Editing a nanobody against a DUF5776 domain

The target is a DUF5776 domain-containing protein from Bacillales: PRKVKTLVQCDLYNSVDFTEKHKTGGTYPPGTIFTISGMGKTKGGTPRLKTKSGYYLTANTKFVKKI

The starting nanobody, numbered sequentially along its chain, is: EVQLVESGGGLVQPGGSLRLSCAASDYTLSTSAVGWYRQAPGKGREFVAAIDDDGDTYYADSVKGRFTISRDNSKNTVYLQMNSLRAEDTAVYYCAAHDYSKNVKIYWGQGTQVTVSS

The predicted pose of the binder on its target:
């Protein structure tokens, strides 16, 4: 998907691994729009959305919606 | 320091119109995604409308067709035109801006009160 909207508060990460050390500090309320440039995966196969700036966002459809 | 300042709120009768402004200092809105949020007493902050850095617009279902978001880059200002106002639109309205290509911070204004009452 080219753009997604957050359904809940979401964080941006500088890695596909969503640990505390990889949080960018950016946190975004429900309704935030992100432009998606690609996908990444964790070592265990969990997909992640790659935003146009290179940071990662959850791909979980409970937390984001394609628009 | 980055500041977002909302203005244009007030008291209006049902069916009326208001235009809210969100003006930025020390921050460029033309490259930012800008959103309007509102919070009624005792409720959580809810999404109202957004304009992204490409200029595409997005609206909550409850306001679609009545509210229009726009951006004037020459004034570094985003507007929310609110038509056909209803009592349930009563809330404090906040603007928020971010340009995650520059940094990951989201900036919030202090809010402007909109009261729709007969």
């Amino acid at each position: 998907p080219r753009k997604v909207k957050t359904l809940v508060q979401c964080d941006l990460y500088n890695s596909v691994d969503f640990t505390e050390k990889h949080k960018t500090g950016g946190t975004y309320p429900p309704g935030t729009i992100f432009t998606i440039s690609g996908m990444g995966k964790t070592k265990g196969g969990t997909p992640r959305l790659k935003t146009k700036s290179g940071y990662y966002l959850t791909a979980n459809t409970k937390f984001v919606k394609k628009i | 320091e980055v500041q977002l300042v909302e203005s244009g709120g007030g008291l209006v009768q049902p069916g009326g119109s208001l235009r809210l402004s969100c003006a930025a200092s020390d921050y460029t809105l033309s490259t930012s995604a800008v959103g309007w949020y509102r919070q009624a007493p005792g409720k959580g902050r809810e999404f109202v409308a957004a304009i992204d850095d490409d200029g595409d617009t997005y609206y909550a279902d409850s306001v679609k067709g009545r509210f229009t978001i726009s951006r004037d880059n020459s004034k570094n200002t985003v507007y929310l035109q609110m038509n056909s106002l209803r009592a349930e639109d009563t809330a404090v309205y906040y603007c928020a801006a971010h340009d995650y290509s520059k940094n990951v911070k989201i900036y919030w204004g202090q809010g402007t009160q909109v009261t729709v009452s007969s």

All structures and outcomes here come from predictions of the interface, and no affinity has been measured.

The first variant makes G55D in CDR2 and K105R in CDR3, where neither original residue has a stable contact with the target. Predicted affinity increases, and this becomes the current lead. The new residues make no lasting contact either, so the interface doesn't explain the gain.

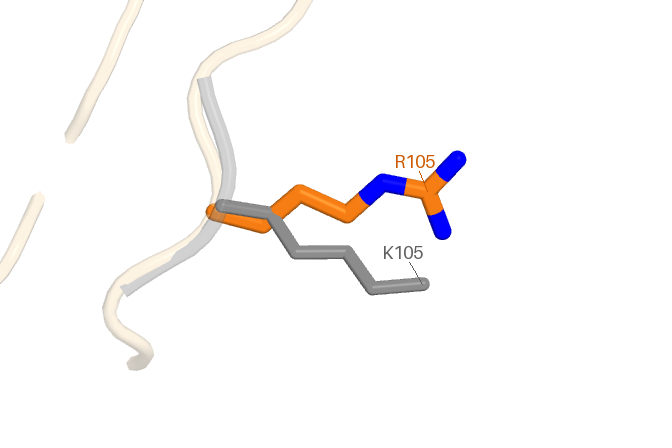
K105R has no target residue near enough to draw; close-ups show old side chains in gray, new ones in orange and target residues in blue. Each close-up shows one of several predicted models, with close polar atoms joined by dashes; the text follows the consensus of the predictions, so the two can differ.

Next come D53Q and S101G. Binder D53 forms a salt bridge with target K52, while S101 only grazes target S53. The variant is less likely to bind, by the model, and is dropped. No reliable pose emerges, though losing the charge opposite the lysine and loosening CDR3 are both plausible causes.

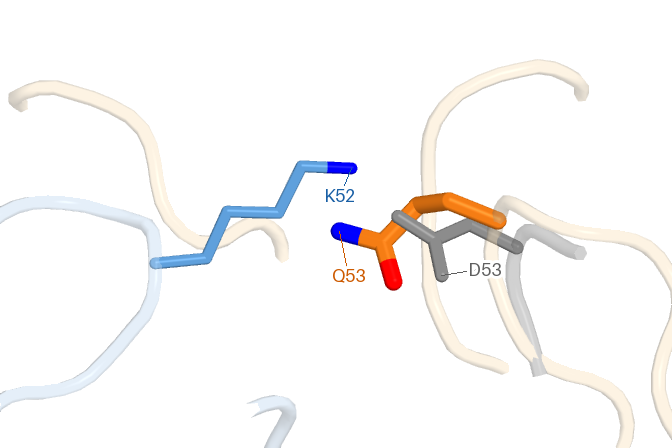
D53Q is shown with target K52.

D52Q replaces the binder's salt bridge partner for target K3, and H98I replaces a CDR3 ring lying against target Y28 and T32. Together they are expected to reduce affinity, and neither is kept. Q52 rests on target I33 without the salt bridge, I98 keeps only target Y28, and binder Y100 loses its hydrogen bond to the target T35 backbone. New packing elsewhere apparently fails to compensate.

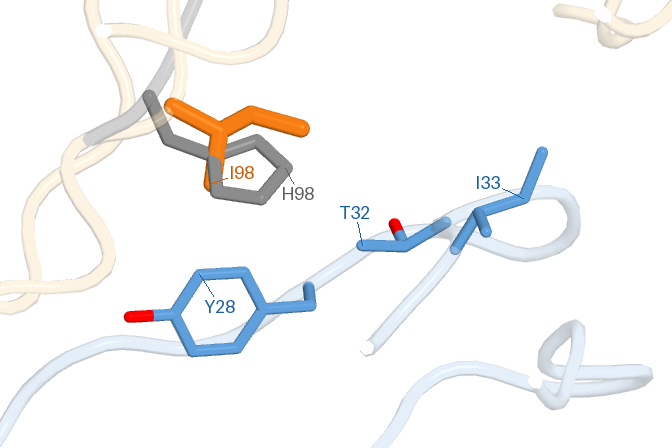
H98I is shown with target Y28, T32 and I33.

S101T, on its own, changes the serine that brushes target S53. The edit is computed to be favorable and joins the current lead. T101 packs against target K52 and S53, and binder Y100 now reaches target L12. The added methyl group probably fills space that serine leaves open.

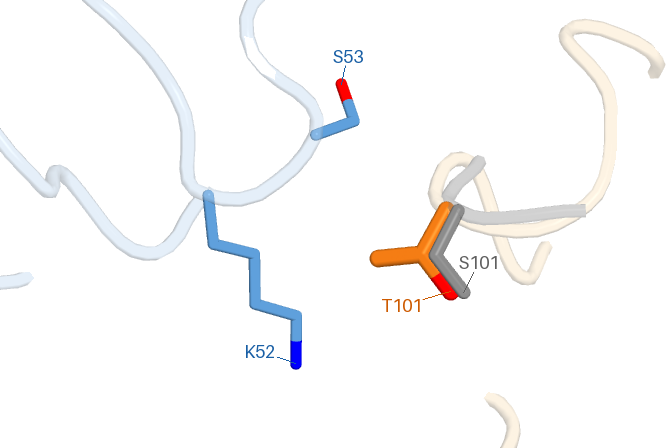
S101T is shown with target K52 and S53.

D52E and D53E lengthen the binder aspartates that pair with target K3 and K52, respectively. Predicted affinity decreases sharply, so the aspartates stay. The model cannot place this variant with confidence. Since charge is preserved, side-chain length seems to matter at one or both positions.

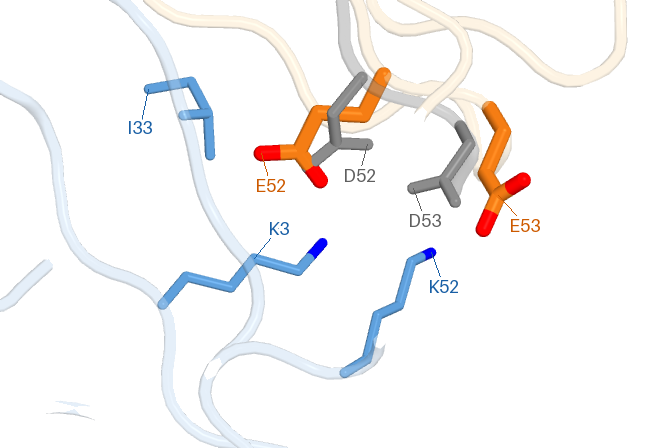
D52E and D53E, laid onto the earlier design's pose, are shown with target K3, I33 and K52.

H98F and I106T alter the histidine on target Y28 and T32 and the isoleucine on target P29. This pair is expected to enhance affinity, and both edits are carried forward. F98 adds target P29 to the histidine's contacts, while T106 still touches that proline and hydrogen-bonds to the target T27 backbone. The backbone of binder D99 also bonds to target Y28, and Y100 shifts toward target Y28 and T32. A nonpolar ring beside a hydroxyl seems to suit this loop, though their contributions can't be separated.

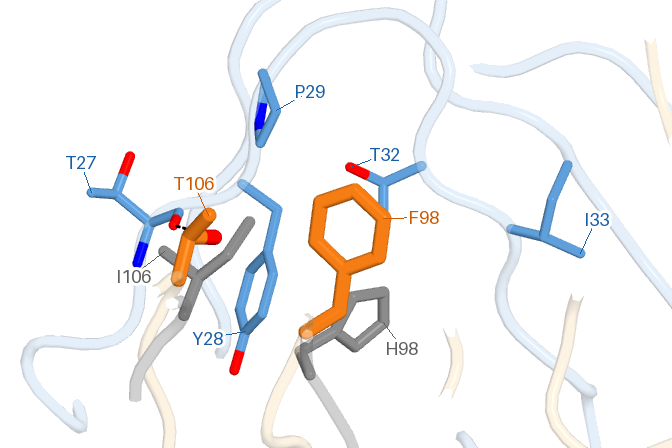
H98F and I106T are shown with target T27, Y28, P29, T32 and I33.

D56Y, Y58F and V104H come together. In the current lead, D56 makes a salt bridge with target K3, and Y58 hydrogen-bonds to that lysine while lying on target I33 and I67. V104, in CDR3, sits against target L12, T24 and Y55 and pairs backbones with target G26. The combination is computed to be strongly unfavorable and is discarded. Y56 and F58 merely pack against the lysine, H104 misses target L12, and binder F98 and R105 lose contacts with target Y28. The cost could arise in either loop.

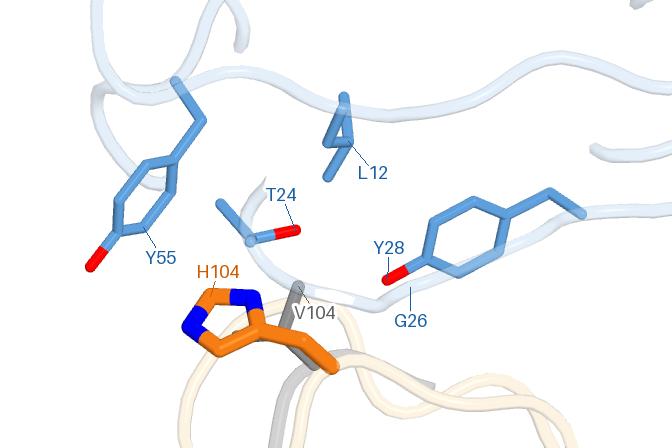
V104H is shown with target L12, T24, G26, Y28 and Y55.

Another variant combines D56G, F98L and Y100V. D56 pairs with target K3, and F98 covers target Y28, P29 and T32. Y100 lies on target Y28, T32 and F34, with hydrogen bonds to target I33 and S53. By the model, the result is much less likely to bind, and the current lead stands. G56 makes no stable contact, L98 loses target Y28, and V100 keeps only its packing on target Y28 and F34. Shrinking both rings at once may leave this patch poorly covered.

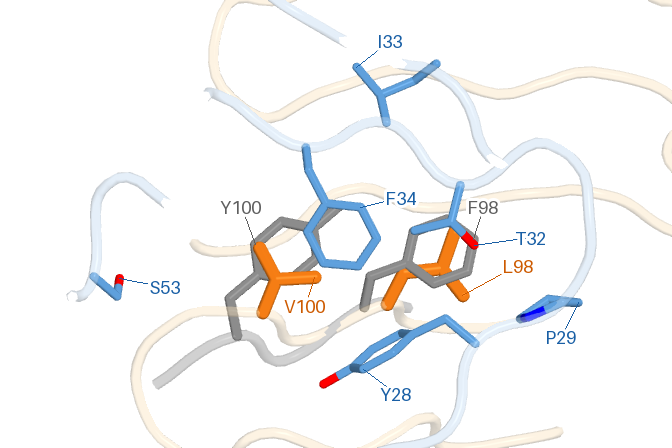
Y100V and F98L are shown with target Y28, P29, T32, I33, F34 and S53.

Y58Q and R105H change the tyrosine touching target K3, I33 and I67 and the arginine whose backbone bonds to target Y28. Predicted affinity decreases steeply, and both are set aside. Q58 retains the isoleucine contacts but loses the bond to the lysine, while H105 only skims target G26 and Y28. Binder Y100 and T106 also lose packing, suggesting that CDR3 sits less snugly.

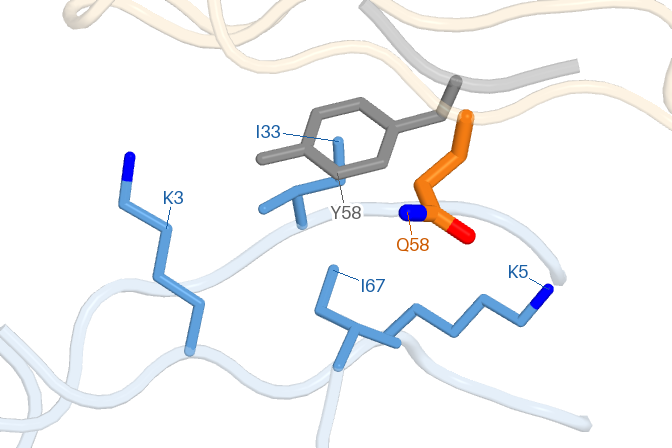
Y58Q is shown with target K3, K5, I33 and I67.

With D99T and Y100E, the residues replaced are an aspartate bonded through its backbone to target Y28 and the tyrosine over target Y28, T32 and F34. Predicted affinity is essentially unchanged, so the current lead remains. T99 keeps the backbone bond. E100 packs on target L12, F34 and S53 and hydrogen-bonds to target T51, perhaps offsetting the lost ring contacts. An aromatic residue evidently isn't required at 100.

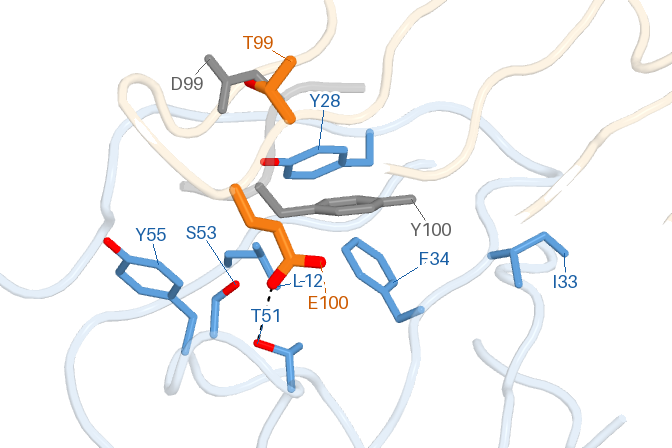
Y100E and D99T are shown with target L12, Y28, I33, F34, T51, S53 and Y55.

V104T and R105K affect the valine against target L12, T24 and Y55 and the neighboring arginine bonded to target Y28. They are expected to reduce affinity substantially and are not kept. T104 gains hydrogen bonds to target T24 and Y28 but leaves target L12, and K105 loses the backbone bond. The new bonds may not repay the cost of stripping water from a hydroxyl, although the lysine could equally be responsible.

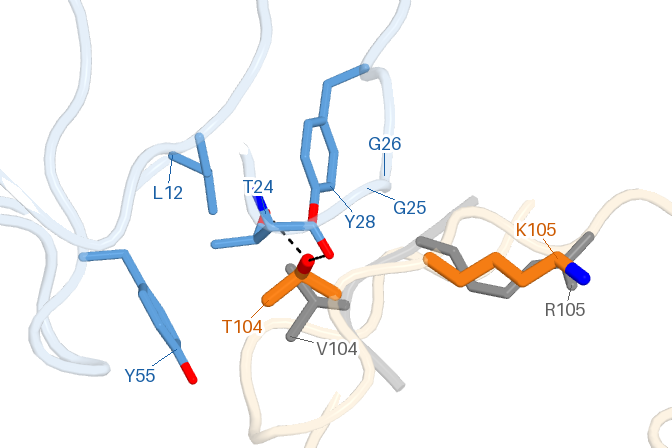
V104T and R105K are shown with target L12, T24, G25, G26, Y28 and Y55.

D99F alone changes a residue that meets target Y28 through its backbone. It is computed to be highly unfavorable, and D99 stays. There is no trustworthy pose to inspect. Because threonine was tolerated here alongside Y100E, the ring's bulk is a likelier problem than the lost charge.

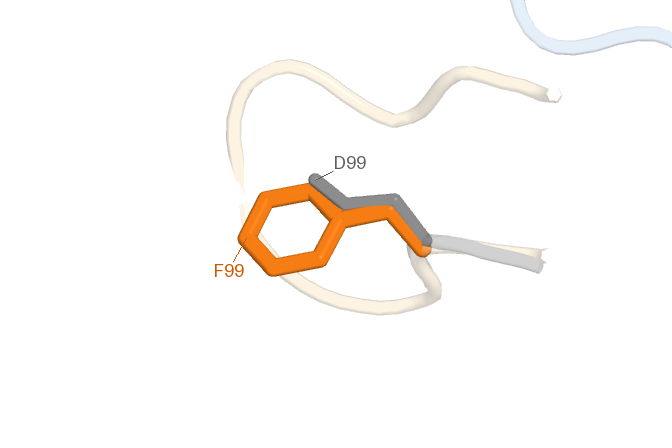
D99F is shown with no target residue near enough to draw.

T106Y replaces the threonine that bonds to the target T27 backbone and touches target P29. The model finds this variant far less likely to bind, and it is dropped. Its placement is uncertain, but tyrosine is probably too large for a site that has accommodated threonine and isoleucine.

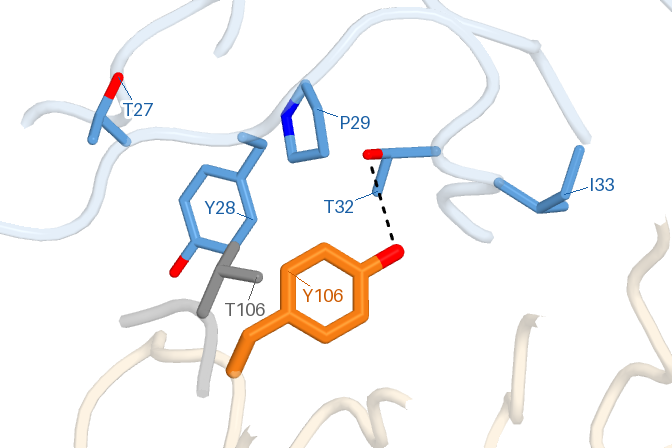
T106Y is shown with target T27, Y28, P29, T32 and I33.

F98Y adds a hydroxyl to the ring on target Y28, P29 and T32, while T106S removes a methyl from the residue beside target T27 and P29. Predicted affinity decreases greatly, leaving the current lead in place. Y98 keeps the same partners, and S106 keeps its hydrogen bond but loses the proline contact. These modest changes don't readily explain so large a drop.

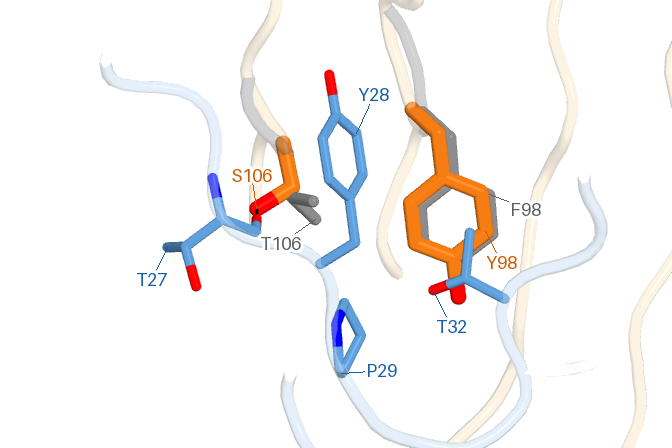
F98Y and T106S are shown with target T27, Y28, P29 and T32.

D54S, D56E and Y100G change two binder aspartates paired with target K3 and the tyrosine spanning target Y28, T32 and F34. The set is expected to reduce affinity severely and is discarded. The nanobody adopts a different pose, in which S54 grazes target K5, E56 has no stable partner, and G100 pairs backbones with target I33 and T35. Losing both salt bridges and side-chain packing probably undermines the original arrangement.

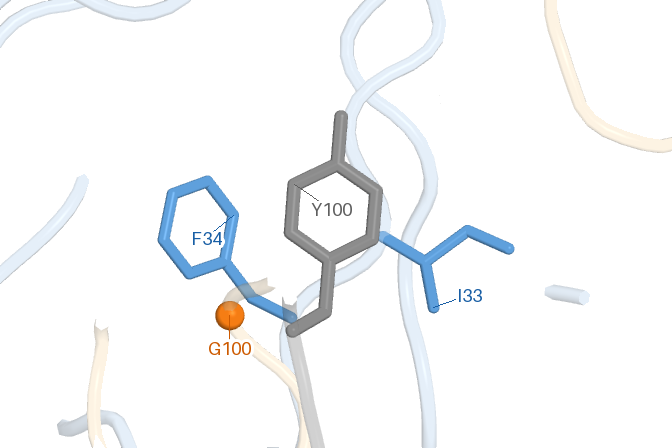
Y100G is shown with target I33 and F34, with the old binder laid onto the new pose.

V104Y is a single edit to the valine against target L12, T24 and Y55. By the model, binding becomes much less likely, so it is not adopted. Y104 adds a hydrogen bond to target Y55 but loses target L12, and binder R105 loses its backbone bond to target Y28. The large ring may push this stretch of CDR3 out of position.

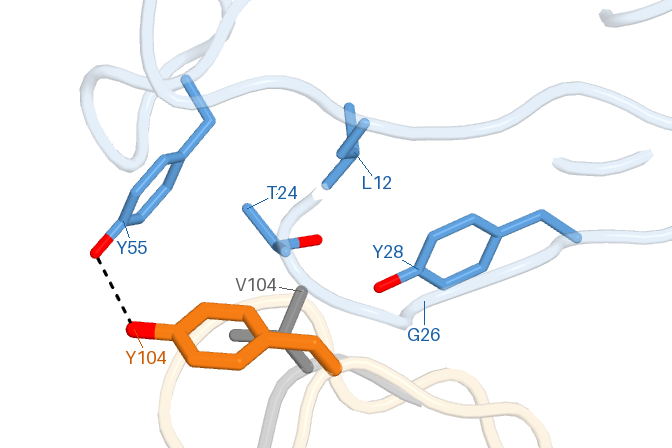
V104Y is shown with target L12, T24, G26, Y28 and Y55.

D56G, Y100M and V104P replace an aspartate paired with target K3, the tyrosine reaching target F34, and the valine by target T24 and Y55. Predicted affinity increases, and all three enter the current lead. G56 makes no stable contact, but binder D53 now pairs with target K3. M100 keeps the packing on target F34 and the backbone bond to target S53. P104 holds target T24, G26 and Y55, and the backbone of binder T101 gains a bond to target Y55. Proline may steady the loop, though no edit can be credited individually.

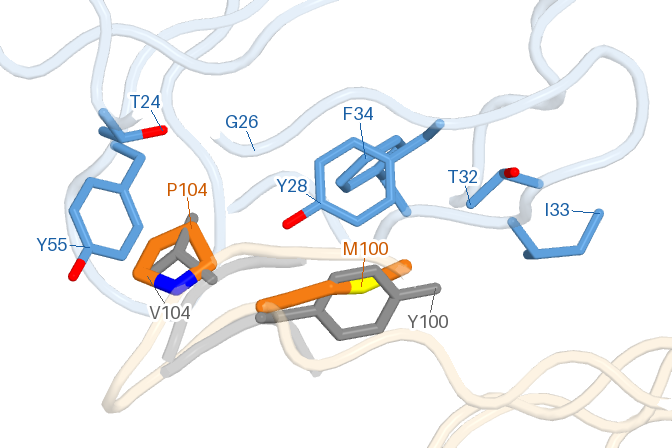
Y100M and V104P are shown with target T24, G26, Y28, T32, I33, F34 and Y55.

P104T and T106I exchange the proline at target T24, G26 and Y55 and the threonine bonded to target T27. The pair is computed to be very unfavorable, and neither is kept. T104 hydrogen-bonds to target T24 and Y28, and I106 packs on target Y28 and P29. However, the bonds to target G26 and T27 disappear, as do the backbone bonds of binder D99 and M100, which suggests a poorer fit along the loop.

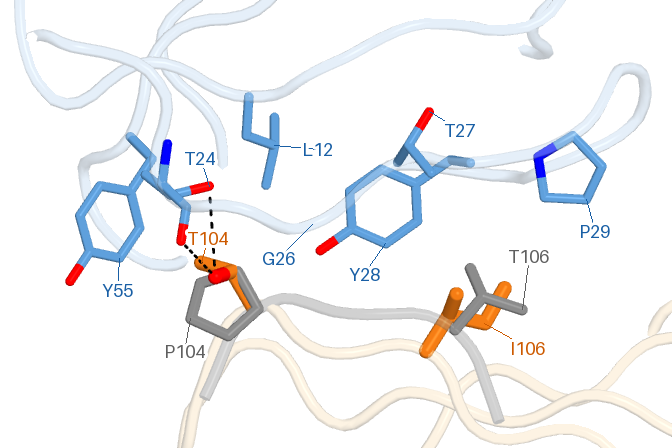
P104T and T106I are shown with target L12, T24, G26, T27, Y28, P29 and Y55.

P104G removes the ring that rests on target T24 and Y55. This is expected to reduce affinity, so the proline stays. G104 makes only glancing contact with target G25, G26 and Y28, and binder T101 and R105 lose their backbone bonds. Glycine probably gives up both packing and loop rigidity.

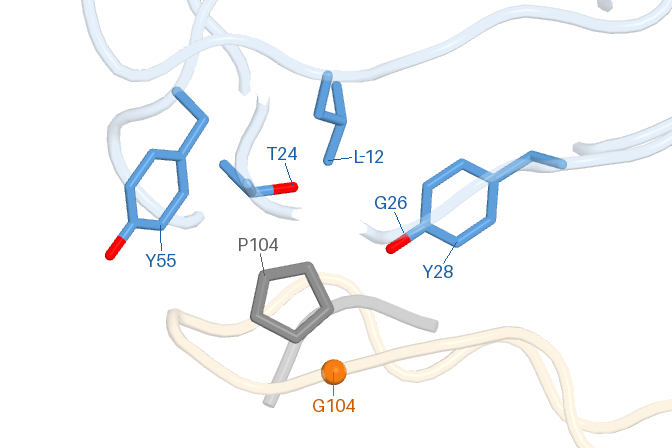
P104G is shown with target L12, T24, G26, Y28 and Y55.

The best design overall carries G55D, D56G, H98F, Y100M, S101T, V104P, K105R and I106T. Its interface is modelled with confidence, and it is predicted to be far more likely to bind than the starting nanobody.

Its sequence is: EVQLVESGGGLVQPGGSLRLSCAASDYTLSTSAVGWYRQAPGKGREFVAAIDDDDGTYYADSVKGRFTISRDNSKNTVYLQMNSLRAEDTAVYYCAAFDMTKNPRTYWGQGTQVTVSS

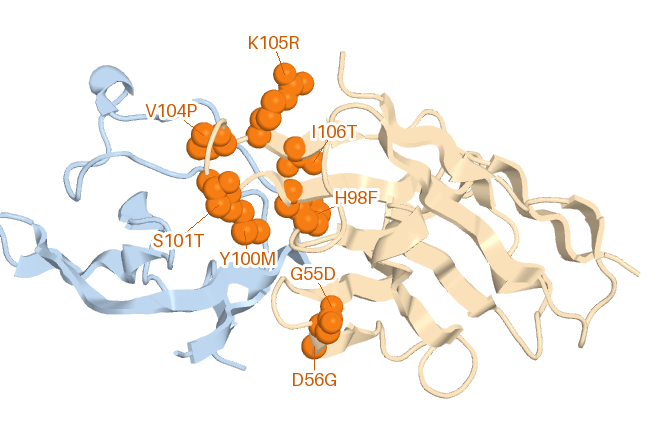
The final complex has the target in pale blue, the binder in pale orange and side chains that differ from the start as orange spheres.

Against this target, the predictions favor short acidic side chains at binder positions 52, 53 and 54, facing target K3 and K52, while the aspartate at 56 can be spared. Binder Y58 covers target I33 and I67, and framework residues Y37, F47 and W108, which were never varied, lie against target P29 to G31.

In CDR3, they favor phenylalanine at 98 over target Y28, P29 and T32, and a long side chain such as methionine at 100 reaching target F34. Threonine suits 101, near target S53 and Y55, and 106, where it bonds to the target T27 backbone. Position 104 does best with compact, nonpolar proline or valine against target T24 and Y55. Binder D99 and R105 meet target Y28 through their backbones, so loop shape probably matters as much as side-chain chemistry there.

The clearest things to avoid, by the model, are large aromatics at 99, 104 or 106, glycine at 104, and lengthening 52 and 53 together. Variants that neutralize the aspartates at 52 to 54, replace Y58 or R105, or put threonine at 104 also fare poorly, though always alongside other edits. An extra hydrogen bond brings no predicted gain when it comes at the expense of the surrounding loop's fit.